Engineer: The target is an NAD(P)-binding domain-containing protein from Mesangiospermae, and the sequence may cover only one of its domains.
Target sequence: MSGKVVCVTGASGYIASWLVKLLLQKGYAVKGSVRDPEEPKKTEHLRQLEGANERLHLLKGNLLEGFI
The starting binder is an antibody Fv, a heavy chain (HC) paired with a light chain (LC).
Starting HC and LC: VH: QVQLVESGGNVVQPGRSLRLSCTASGFTFSSYDMHWVRQAPDKGLEWVAIILYDGSAQFYADSVKGRFTISRDNSKDTLYLQMNSLRAEDTAVYYCAKQDDYEDDEPPEYVWGQGTTVTVSS VL: DIQMTQSPSTLSASVGDRVTITCRASQSIYSRLAWYQQKPGKAPKLLIYKASSLLSGVPSRFSGSGSGTEFTLTISGLQPDDFATYYCQQLHDGLTFGQGTKVEIK

The two are predicted to dock like this:
């Protein structure tokens, strides 16, 4: 486990969610921005990823402001 | 307007190296993940590599792992692909692409460059 | 590891024809599929995403359908501008393209 934290904007998107999966598989902690972290339809596929329970942190934000 | 311009394609012998560049304009380069995608004359499209917006992580297709390195210089708005130990199978047009995929209810768009041609032949 | 298989590889058609291209995934990708059009010397152009959602500005003669492992792109009333190569792409796990289908003038 690398212990690094990586940010992914628009984490619920098709390509971005694949990146979240790959990062979690490599042991990264991931901060993912989404429009509404409490909306299950937009976040369910992310929260079900292996490692997500411990290392995925979803934050409310627009695509560019969530991490900058 | 968003523009991506690739350069550095050439004709080289197997085993040699090339470095491709992609210069970006018309958007905040440092805010976007970037990809290389290639297209061989007889094989269609193949995703090659991705680098995250801040350069913190990179991922590669199995066909290029260990030989290619994707990198970026956000101060120069430039994406790079270092290609080592080139093989005939690497012959392709190489495109850089800007990722615009932000939500699953929105189009998973790329903005593509014009491409640069790499030919690996003896 | 998701393989995408397109059929046919080449299709000859006339202006006005209804053309159907099929794409099969080696495992379920739900509706996480895009269709692209590519003309010689040009980058691919997105037509359809989410299996059936038409990108703004794409003519309505293009339509997509399917889910799971089987997907179809249909062109109703083929136009001269539609002679091109078409690719599907899965976006579920990795980024894998089909081999392409070239639509040629008969």
């Amino acid at each position: 486990m690398s212990g690094k934290v990586v940010c992914v904007t628009g984490a619920s998107g098709y390509i971005a969610s694949w990146l979240v999966k790959l990062l979690l598989q490599k042991g990264y902690a991931v901060k993912g921005s989404v429009r509404d972290p409490e909306e299950p339809k937009k976040t369910e596929h992310l929260r079900q990823l292996e490692g997500a329970n411990e290392r995925l942190h979803l934050l409310k934000g627009n695509l560019l402001e969530g991490f900058i | 307007q968003v523009q991506l311009v690739e350069s550095g394609g050439n004709v080289v012998q197997p085993g040699r190296s090339l470095r491709l560049s992609c210069t970006a304009s018309g958007f905040t380069f440092s805010s976007y993940d970037m990809h290389w995608v290639r297209q061989a004359p007889d094989k269609g499209l193949e995703w090659v590599a991705i680098i995250l917006y801040d350069g913190s992580a990179q991922f590669y297709a199995d066909s290029v792992k260990g030989r290619f390195t994707i990198s970026r210089d956000n101060s120069k708005d430039t994406l790079y692909l270092q290609m080592n130990s080139l093989r005939a199978e690497d012959t392709a047009v190489y495109y850089c692409a800007k990722q615009d995929d932000y939500e699953d209810d929105e189009p998973p768009e790329y903005v593509w460059g014009q491409g640069t041609t790499v030919t690996v032949s003896s | 590891d998701i393989q995408m298989t397109q059929s046919p590889s080449t299709l000859s058609a006339s202006v006005g024809d209804r053309v159907t291209i099929t794409c099969r995934a080696s495992q379920s990708i739900y509706s996480r599929l895009a269709w692209y059009q590519q003309k010689p010397g040009k980058a691919p152009k997105l037509l359809i995403y989410k299996a059936s959602s038409l990108l703004s500005g794409v003519p309505s003669r293009f339509s997509g359908s399917g889910s799971g492992t089987e997907f179809t792109l249909t062109i109703s009333g083929l136009q001269p501008d539609d002679f091109a190569t078409y690719y599907c792409q899965q976006l579920h796990d990795g980024l894998t393209f089909g081999q392409g289908t070239k639509v040629e003038i008969k």
Where does it sit?

Analyst: Residues are counted straight along each chain, not by an antibody scheme. The modelled site centres on a target helix carrying Y14, I15, W18, L19, L22 and L23. HC CDR-H2 covers much of its greasy face: I50 touches W18 and L19, while F59 reaches L19, L22, L23 and K26. CDR-H3 is rich in acids and faces target R35 and K42. The LC adds contacts to Y14, I15 and W18, plus a salt bridge from D93 to K21. Everything said here about structure or binding is computed, and none of it is an experimental result.

Engineer: The first edit is HC D33H, in CDR-H1. What does it change?

Analyst: D33 only grazes target L19. The edit leaves predicted affinity about level, so the template stays as it is. H33 does pack on V8 and L19, and its side chain hydrogen-bonds to the backbone of T9. The likely reading is that a larger, less acidic side chain fits this spot, but these contacts bring no clear gain by themselves.

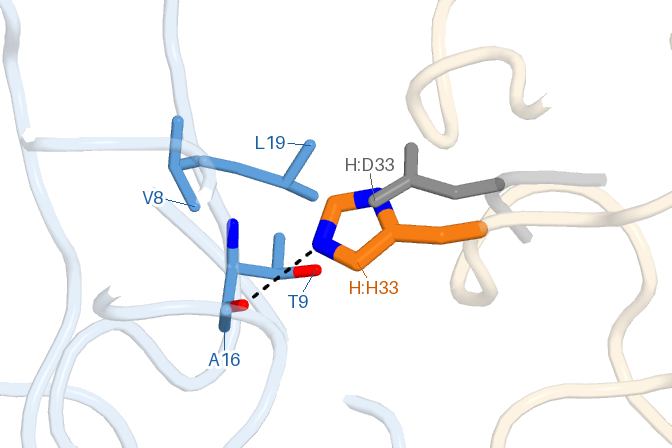
Close-up of HC D33H with target residues V8, T9, A16 and L19; the old side chain is gray, the new one orange and the target blue. In every panel, a dashed line is a polar contact in that particular model; the text follows the consensus of the predictions, so the two can differ.

Engineer: Next is LC K50N, in CDR-L2, on the same template.

Analyst: K50 packs on target Y14. No real shift in affinity is predicted, and the edit is not carried forward. N50 still packs on Y14 and adds a hydrogen bond to it. A shorter polar side chain probably replaces one modest contact with another.

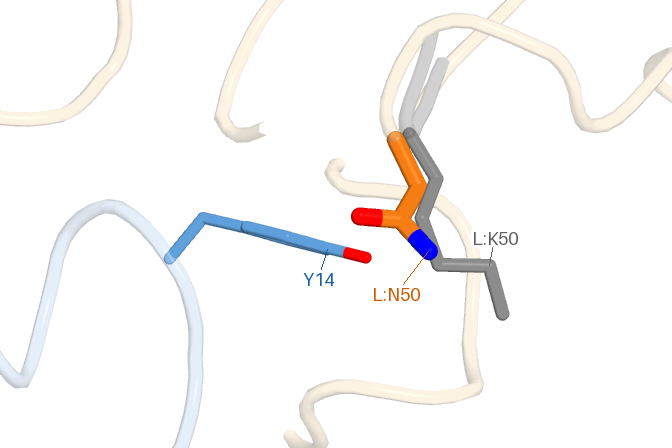
Close-up of LC K50N beside target Y14.

Engineer: Now three edits at once: HC E103Y/LC R32V/LC K50L.

Analyst: HC E103, in CDR-H3, hydrogen-bonds to target S12 and packs on R35. LC R32, in CDR-L1, and LC K50 both pack on Y14. The combination is expected to reduce affinity severely, so the template is kept. The model finds no reliable placement for this design, which leaves no new contacts to interpret. The design loses one acid and two basic residues together, and the result can't be pinned on any one of them.

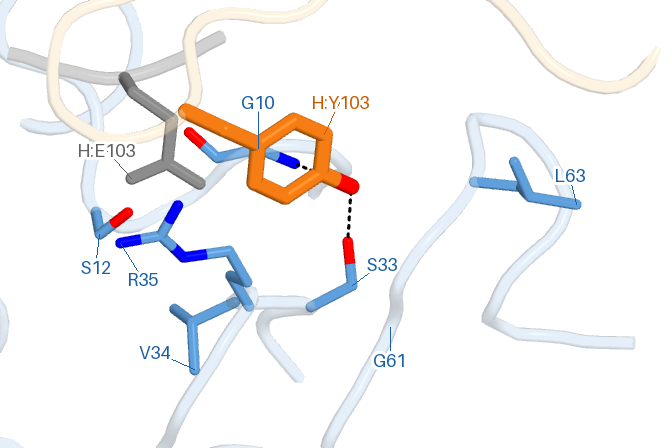
Close-up of HC E103Y with target residues G10, S12, S33, V34, R35, G61 and L63.

Engineer: What about HC E103T alone?

Analyst: The starting point is again E103, with its hydrogen bond to target S12 and its packing on R35. This design is a poorer predicted binder, and the template is unchanged. T103 still packs on R35 but no longer bonds to S12. Nearby, HC D104 picks up a hydrogen bond to S12, the backbone of HC S56 bonds to Y28, and HC A57 packs on Y28. Those gains evidently don't compensate, perhaps because threonine has no negative charge to offer R35.

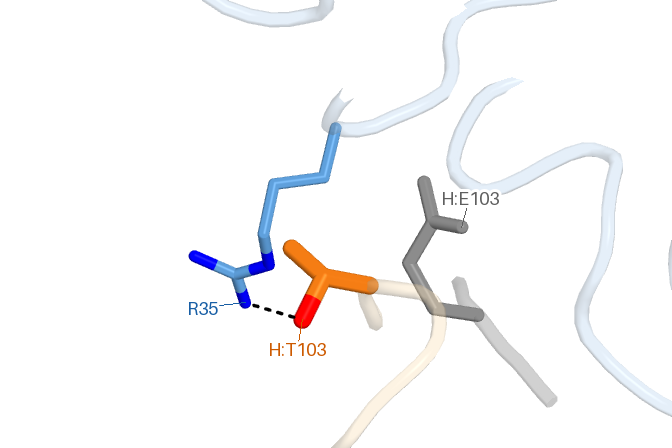
Close-up of HC E103T near target R35, with the old binder laid onto the new pose.

Engineer: Then HC L52D/Y102H/D104V, which spans CDR-H2 and CDR-H3.

Analyst: L52 packs on target L19 and L23, Y102 packs on L63, and D104 packs on Y14 while forming a salt bridge with K42. Together the edits are expected to hurt, and none is kept. The modelled pose is too uncertain to assign new contacts. The design puts a charge where leucine met leucines and removes the charge that faced a lysine. Both are plausible causes, but nothing here separates them from each other or from Y102H.

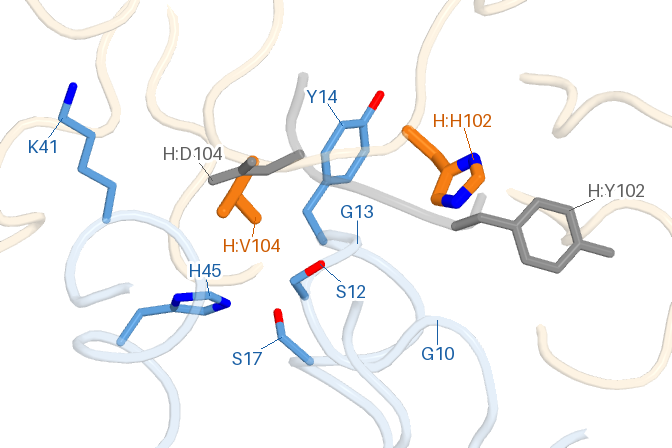
Close-up of HC D104V and Y102H with target residues G10, S12, G13, Y14, S17, K41 and H45.

Engineer: The next design is HC Y53F, in CDR-H2.

Analyst: Y53 packs on target C7. Predicted affinity increases, and F53 enters the template. The new ring packs on C7, T9 and L64, and HC S56 gains a contact with V6. Losing the hydroxyl probably suits this mostly nonpolar pocket while keeping the aromatic ring.

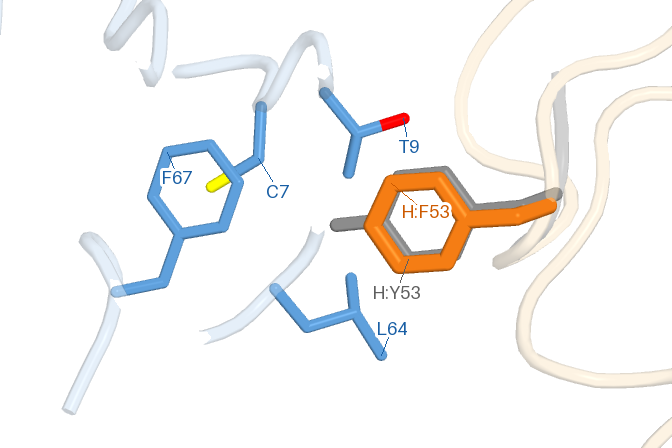
Close-up of HC Y53F with target residues C7, T9, L64 and F67.

Engineer: With F53 in place, try HC E103R.

Analyst: E103 still hydrogen-bonds to target S12 and packs on R35. The modelled interface deteriorates, so the edit is dropped. R103 holds no stable contact with the target. HC D101 also loses its packing on G13 and its side-chain hydrogen bonds to the backbone of Y14 and I15. Like charges are the likely problem: the new arginine sits in a region that already holds target R35 and K42.

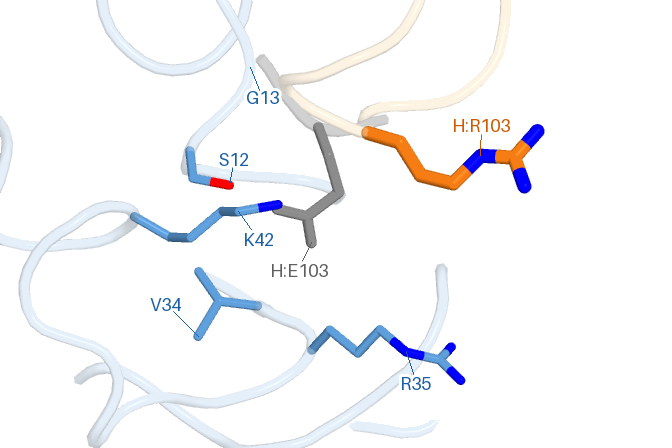
Close-up of HC E103R with target residues S12, G13, V34, R35 and K42.

Engineer: On the light chain, LC G94I in CDR-L3?

Analyst: G94 makes only slight contact with target W18. The edit is expected to reduce affinity, and glycine stays. I94 does pack on W18, as a larger nonpolar side chain might, but LC R32 loses its hydrogen bond to S17. The added bulk may disturb its surroundings more than the new contact repays.

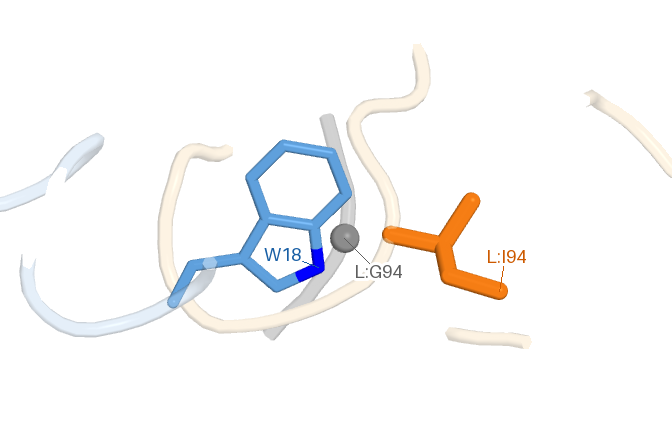
Close-up of LC G94I beside target W18.

Engineer: HC D101N keeps the size and removes the charge. How does it do?

Analyst: D101, in CDR-H3, packs on target G13, Y14 and I15, and its side chain hydrogen-bonds to the backbone of Y14, I15 and A16. Even so, the prediction is roughly a tie, and D101 remains in the template. N101 keeps no steady target contact. HC Y102 gains T9 and HC D104 gains G13, while HC S56 loses V6 and HC F59 loses K26. Losing so many contacts would suggest a penalty, and the contact list doesn't explain why none appears.

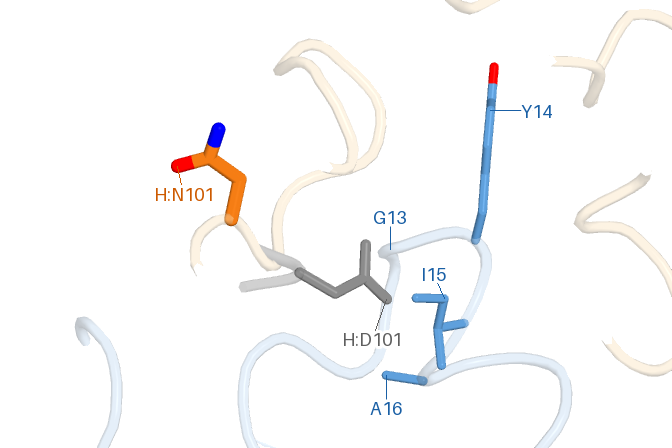
Close-up of HC D101N with target residues G13, Y14, I15 and A16.

Engineer: Another triple: HC F53I/A57S/D105N.

Analyst: F53 packs on target C7, T9 and L64. A57, also in CDR-H2, barely meets L23, and D105, in CDR-H3, forms a salt bridge with K42. This is a much poorer predicted binder, and the template is untouched. I53 has no steady contact, S57 only brushes V6, L23 and Y28, and N105 is left with a faint contact to K42. HC S56 also loses V6. The design gives up both an aromatic ring and a charge pair, and their shares in the drop can't be separated.

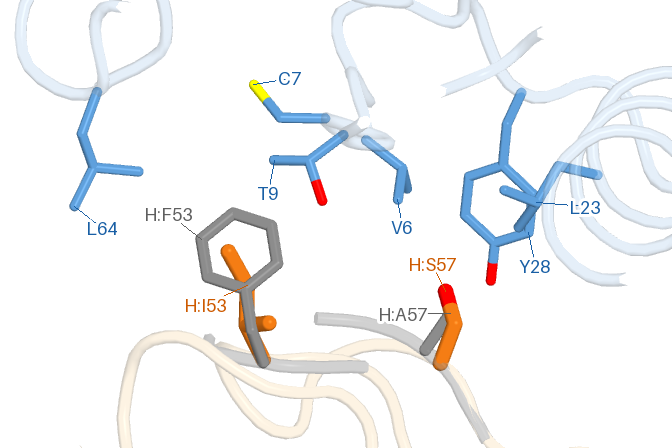
Close-up of HC F53I and A57S with target residues V6, C7, T9, L23, Y28 and L64.

Engineer: D33H returns here with two partners: HC D33H/A57V/Q99F.

Analyst: D33 only grazes target L19, A57 barely meets L23, and Q99, in CDR-H3, packs on I15. The combination is expected to enhance affinity, and all three edits join the template. H33 packs on V8 and L19 and hydrogen-bonds to T9, both to its backbone and to its side chain. V57 packs on V6, L23 and Y28, and F99 stays on I15. Some contacts go: HC S56 to V6, HC D101 to the backbone of A16, and LC R32 to S17. More nonpolar surface against nonpolar residues probably helps. D33H is about neutral on the starting design, but the credit still can't be divided among the three.

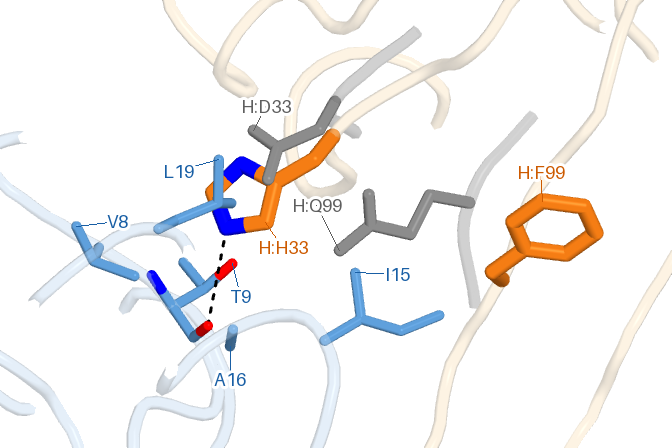
Close-up of HC D33H and Q99F with target residues V8, T9, I15, A16 and L19.

Engineer: On that updated template, HC S31Y in CDR-H1.

Analyst: S31 lies lightly against target T9, L63 and L64. Predicted affinity barely moves, and S31 is retained. Y31 packs on L64, but HC D105 loses its salt bridge with K42. An aromatic contact gained and a charge pair lost may roughly cancel.

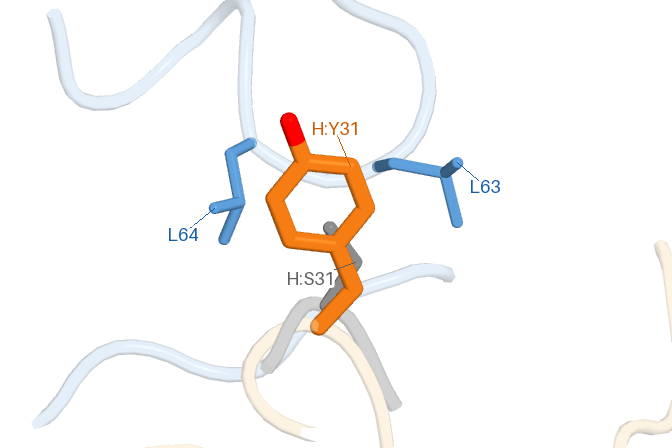
Close-up of HC S31Y with target residues L63 and L64.

Engineer: Back to position 103, this time with HC E103F.

Analyst: E103 hydrogen-bonds to target S12 and packs on R35. The two designs are predicted to bind about equally well, so E103 stays. F103 packs on S12, G13, Y14 and H45 instead. Its broad aromatic contact may make up for the lost acid, which the smaller T103 doesn't manage.

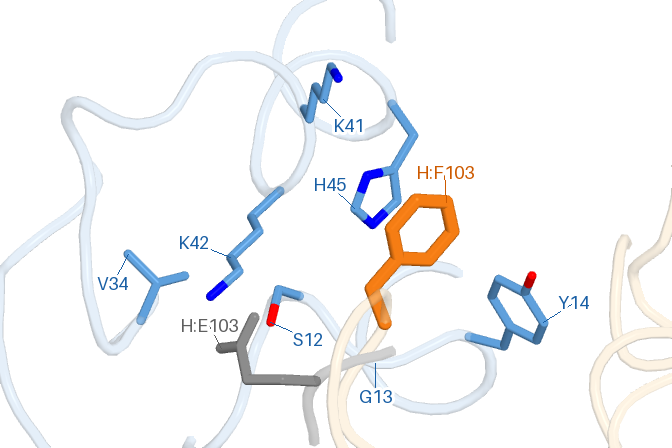
Close-up of HC E103F with target residues S12, G13, Y14, V34, K41, K42 and H45.

Engineer: And HC I50V, in CDR-H2?

Analyst: I50 packs on target L19. The edit is expected to help, and V50 is carried forward. V50 keeps the L19 contact, HC H33 gains packing on T9, and HC L52 lets go of L19. The slightly smaller side chain may let its neighbours settle better, though the contacts alone don't account for the gain.

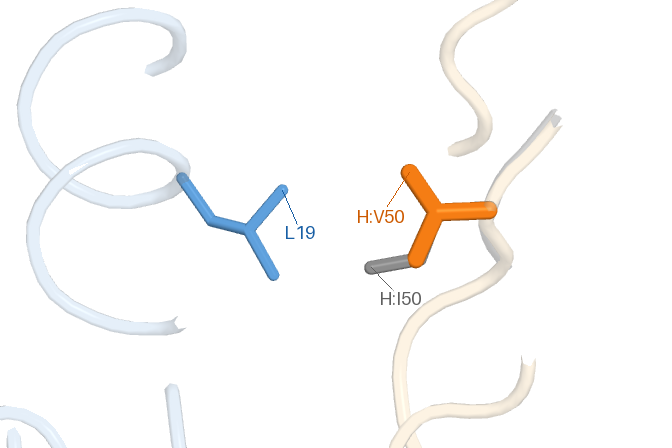
Close-up of HC I50V beside target L19.

Engineer: Finally, HC F53Y puts the original tyrosine back into the current template.

Analyst: F53 now packs on target C7, T9, L64 and F67. Restoring tyrosine makes a poorer predicted binder, so F53 stays. Y53 keeps C7 and L64 but loses T9 and F67. HC S31 and Y32 also lose L63, and H33 loses its hydrogen bond to the T9 side chain. This mirrors the Y53F result and again suggests that the added hydroxyl is unwelcome here.

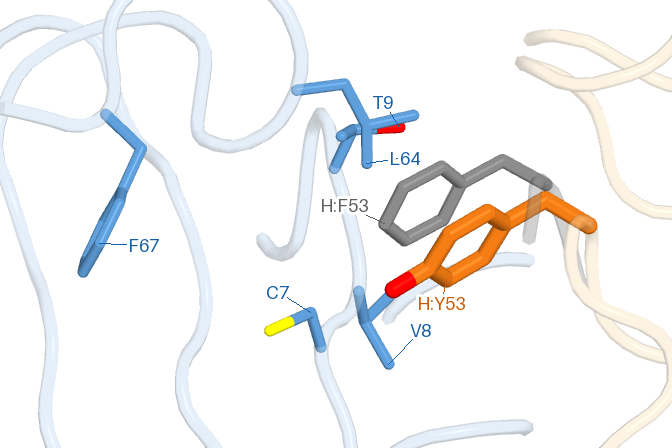
Close-up of HC F53Y with target residues C7, V8, T9, L64 and F67.

Engineer: Which design comes out on top?

Analyst: The best is the template with HC D33H, I50V, Y53F, A57V and Q99F. It is predicted to bind far better than the starting design, and its modelled interface is confident.
Final HC and LC: VH: QVQLVESGGNVVQPGRSLRLSCTASGFTFSSYHMHWVRQAPDKGLEWVAVILFDGSVQFYADSVKGRFTISRDNSKDTLYLQMNSLRAEDTAVYYCAKFDDYEDDEPPEYVWGQGTTVTVSS VL: DIQMTQSPSTLSASVGDRVTITCRASQSIYSRLAWYQQKPGKAPKLLIYKASSLLSGVPSRFSGSGSGTEFTLTISGLQPDDFATYYCQQLHDGLTFGQGTKVEIK

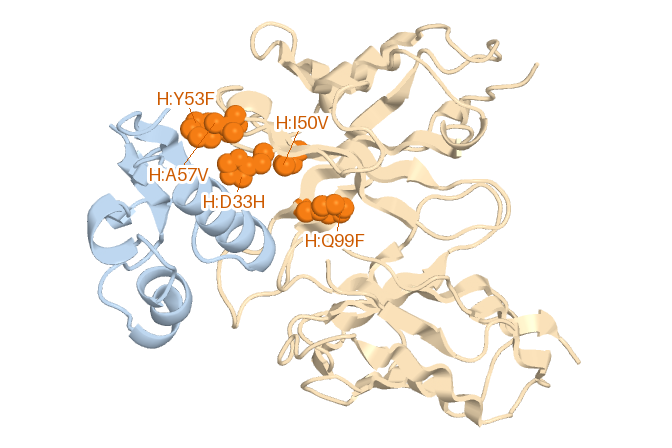
The whole final complex, with the target in pale blue, the binder in pale orange and the side chains that differ from the start as orange spheres.

Engineer: What does this target want from a binder?

Analyst: The predictions favor a nonpolar CDR-H2 over the target's helix and neighbouring strand. HC 53 carries the clearest lesson: phenylalanine is preferred to tyrosine in both directions, and isoleucine loses the contact, though it is tried only alongside other edits. HC 50 favors compact valine against L19. Valine at HC 57, histidine at HC 33 and phenylalanine at HC 99 belong to a helpful set, but their separate shares are unknown.

Around target R35 and K42, the predictions favor keeping an acid at HC 103. Phenylalanine is tolerated there, while threonine and arginine are disfavored. Bulk at LC 94 is best avoided. LC 50 accepts asparagine, and HC 101 accepts it too, despite the contacts it loses. HC F59 on the leucines, HC E106 with R35 and LC D93 with K21 look like useful anchors in the final model, but no edit tests them. It also seems prudent not to change several contact residues at once: three of the four triple edits are predicted to weaken binding, and they don't reveal which change is to blame.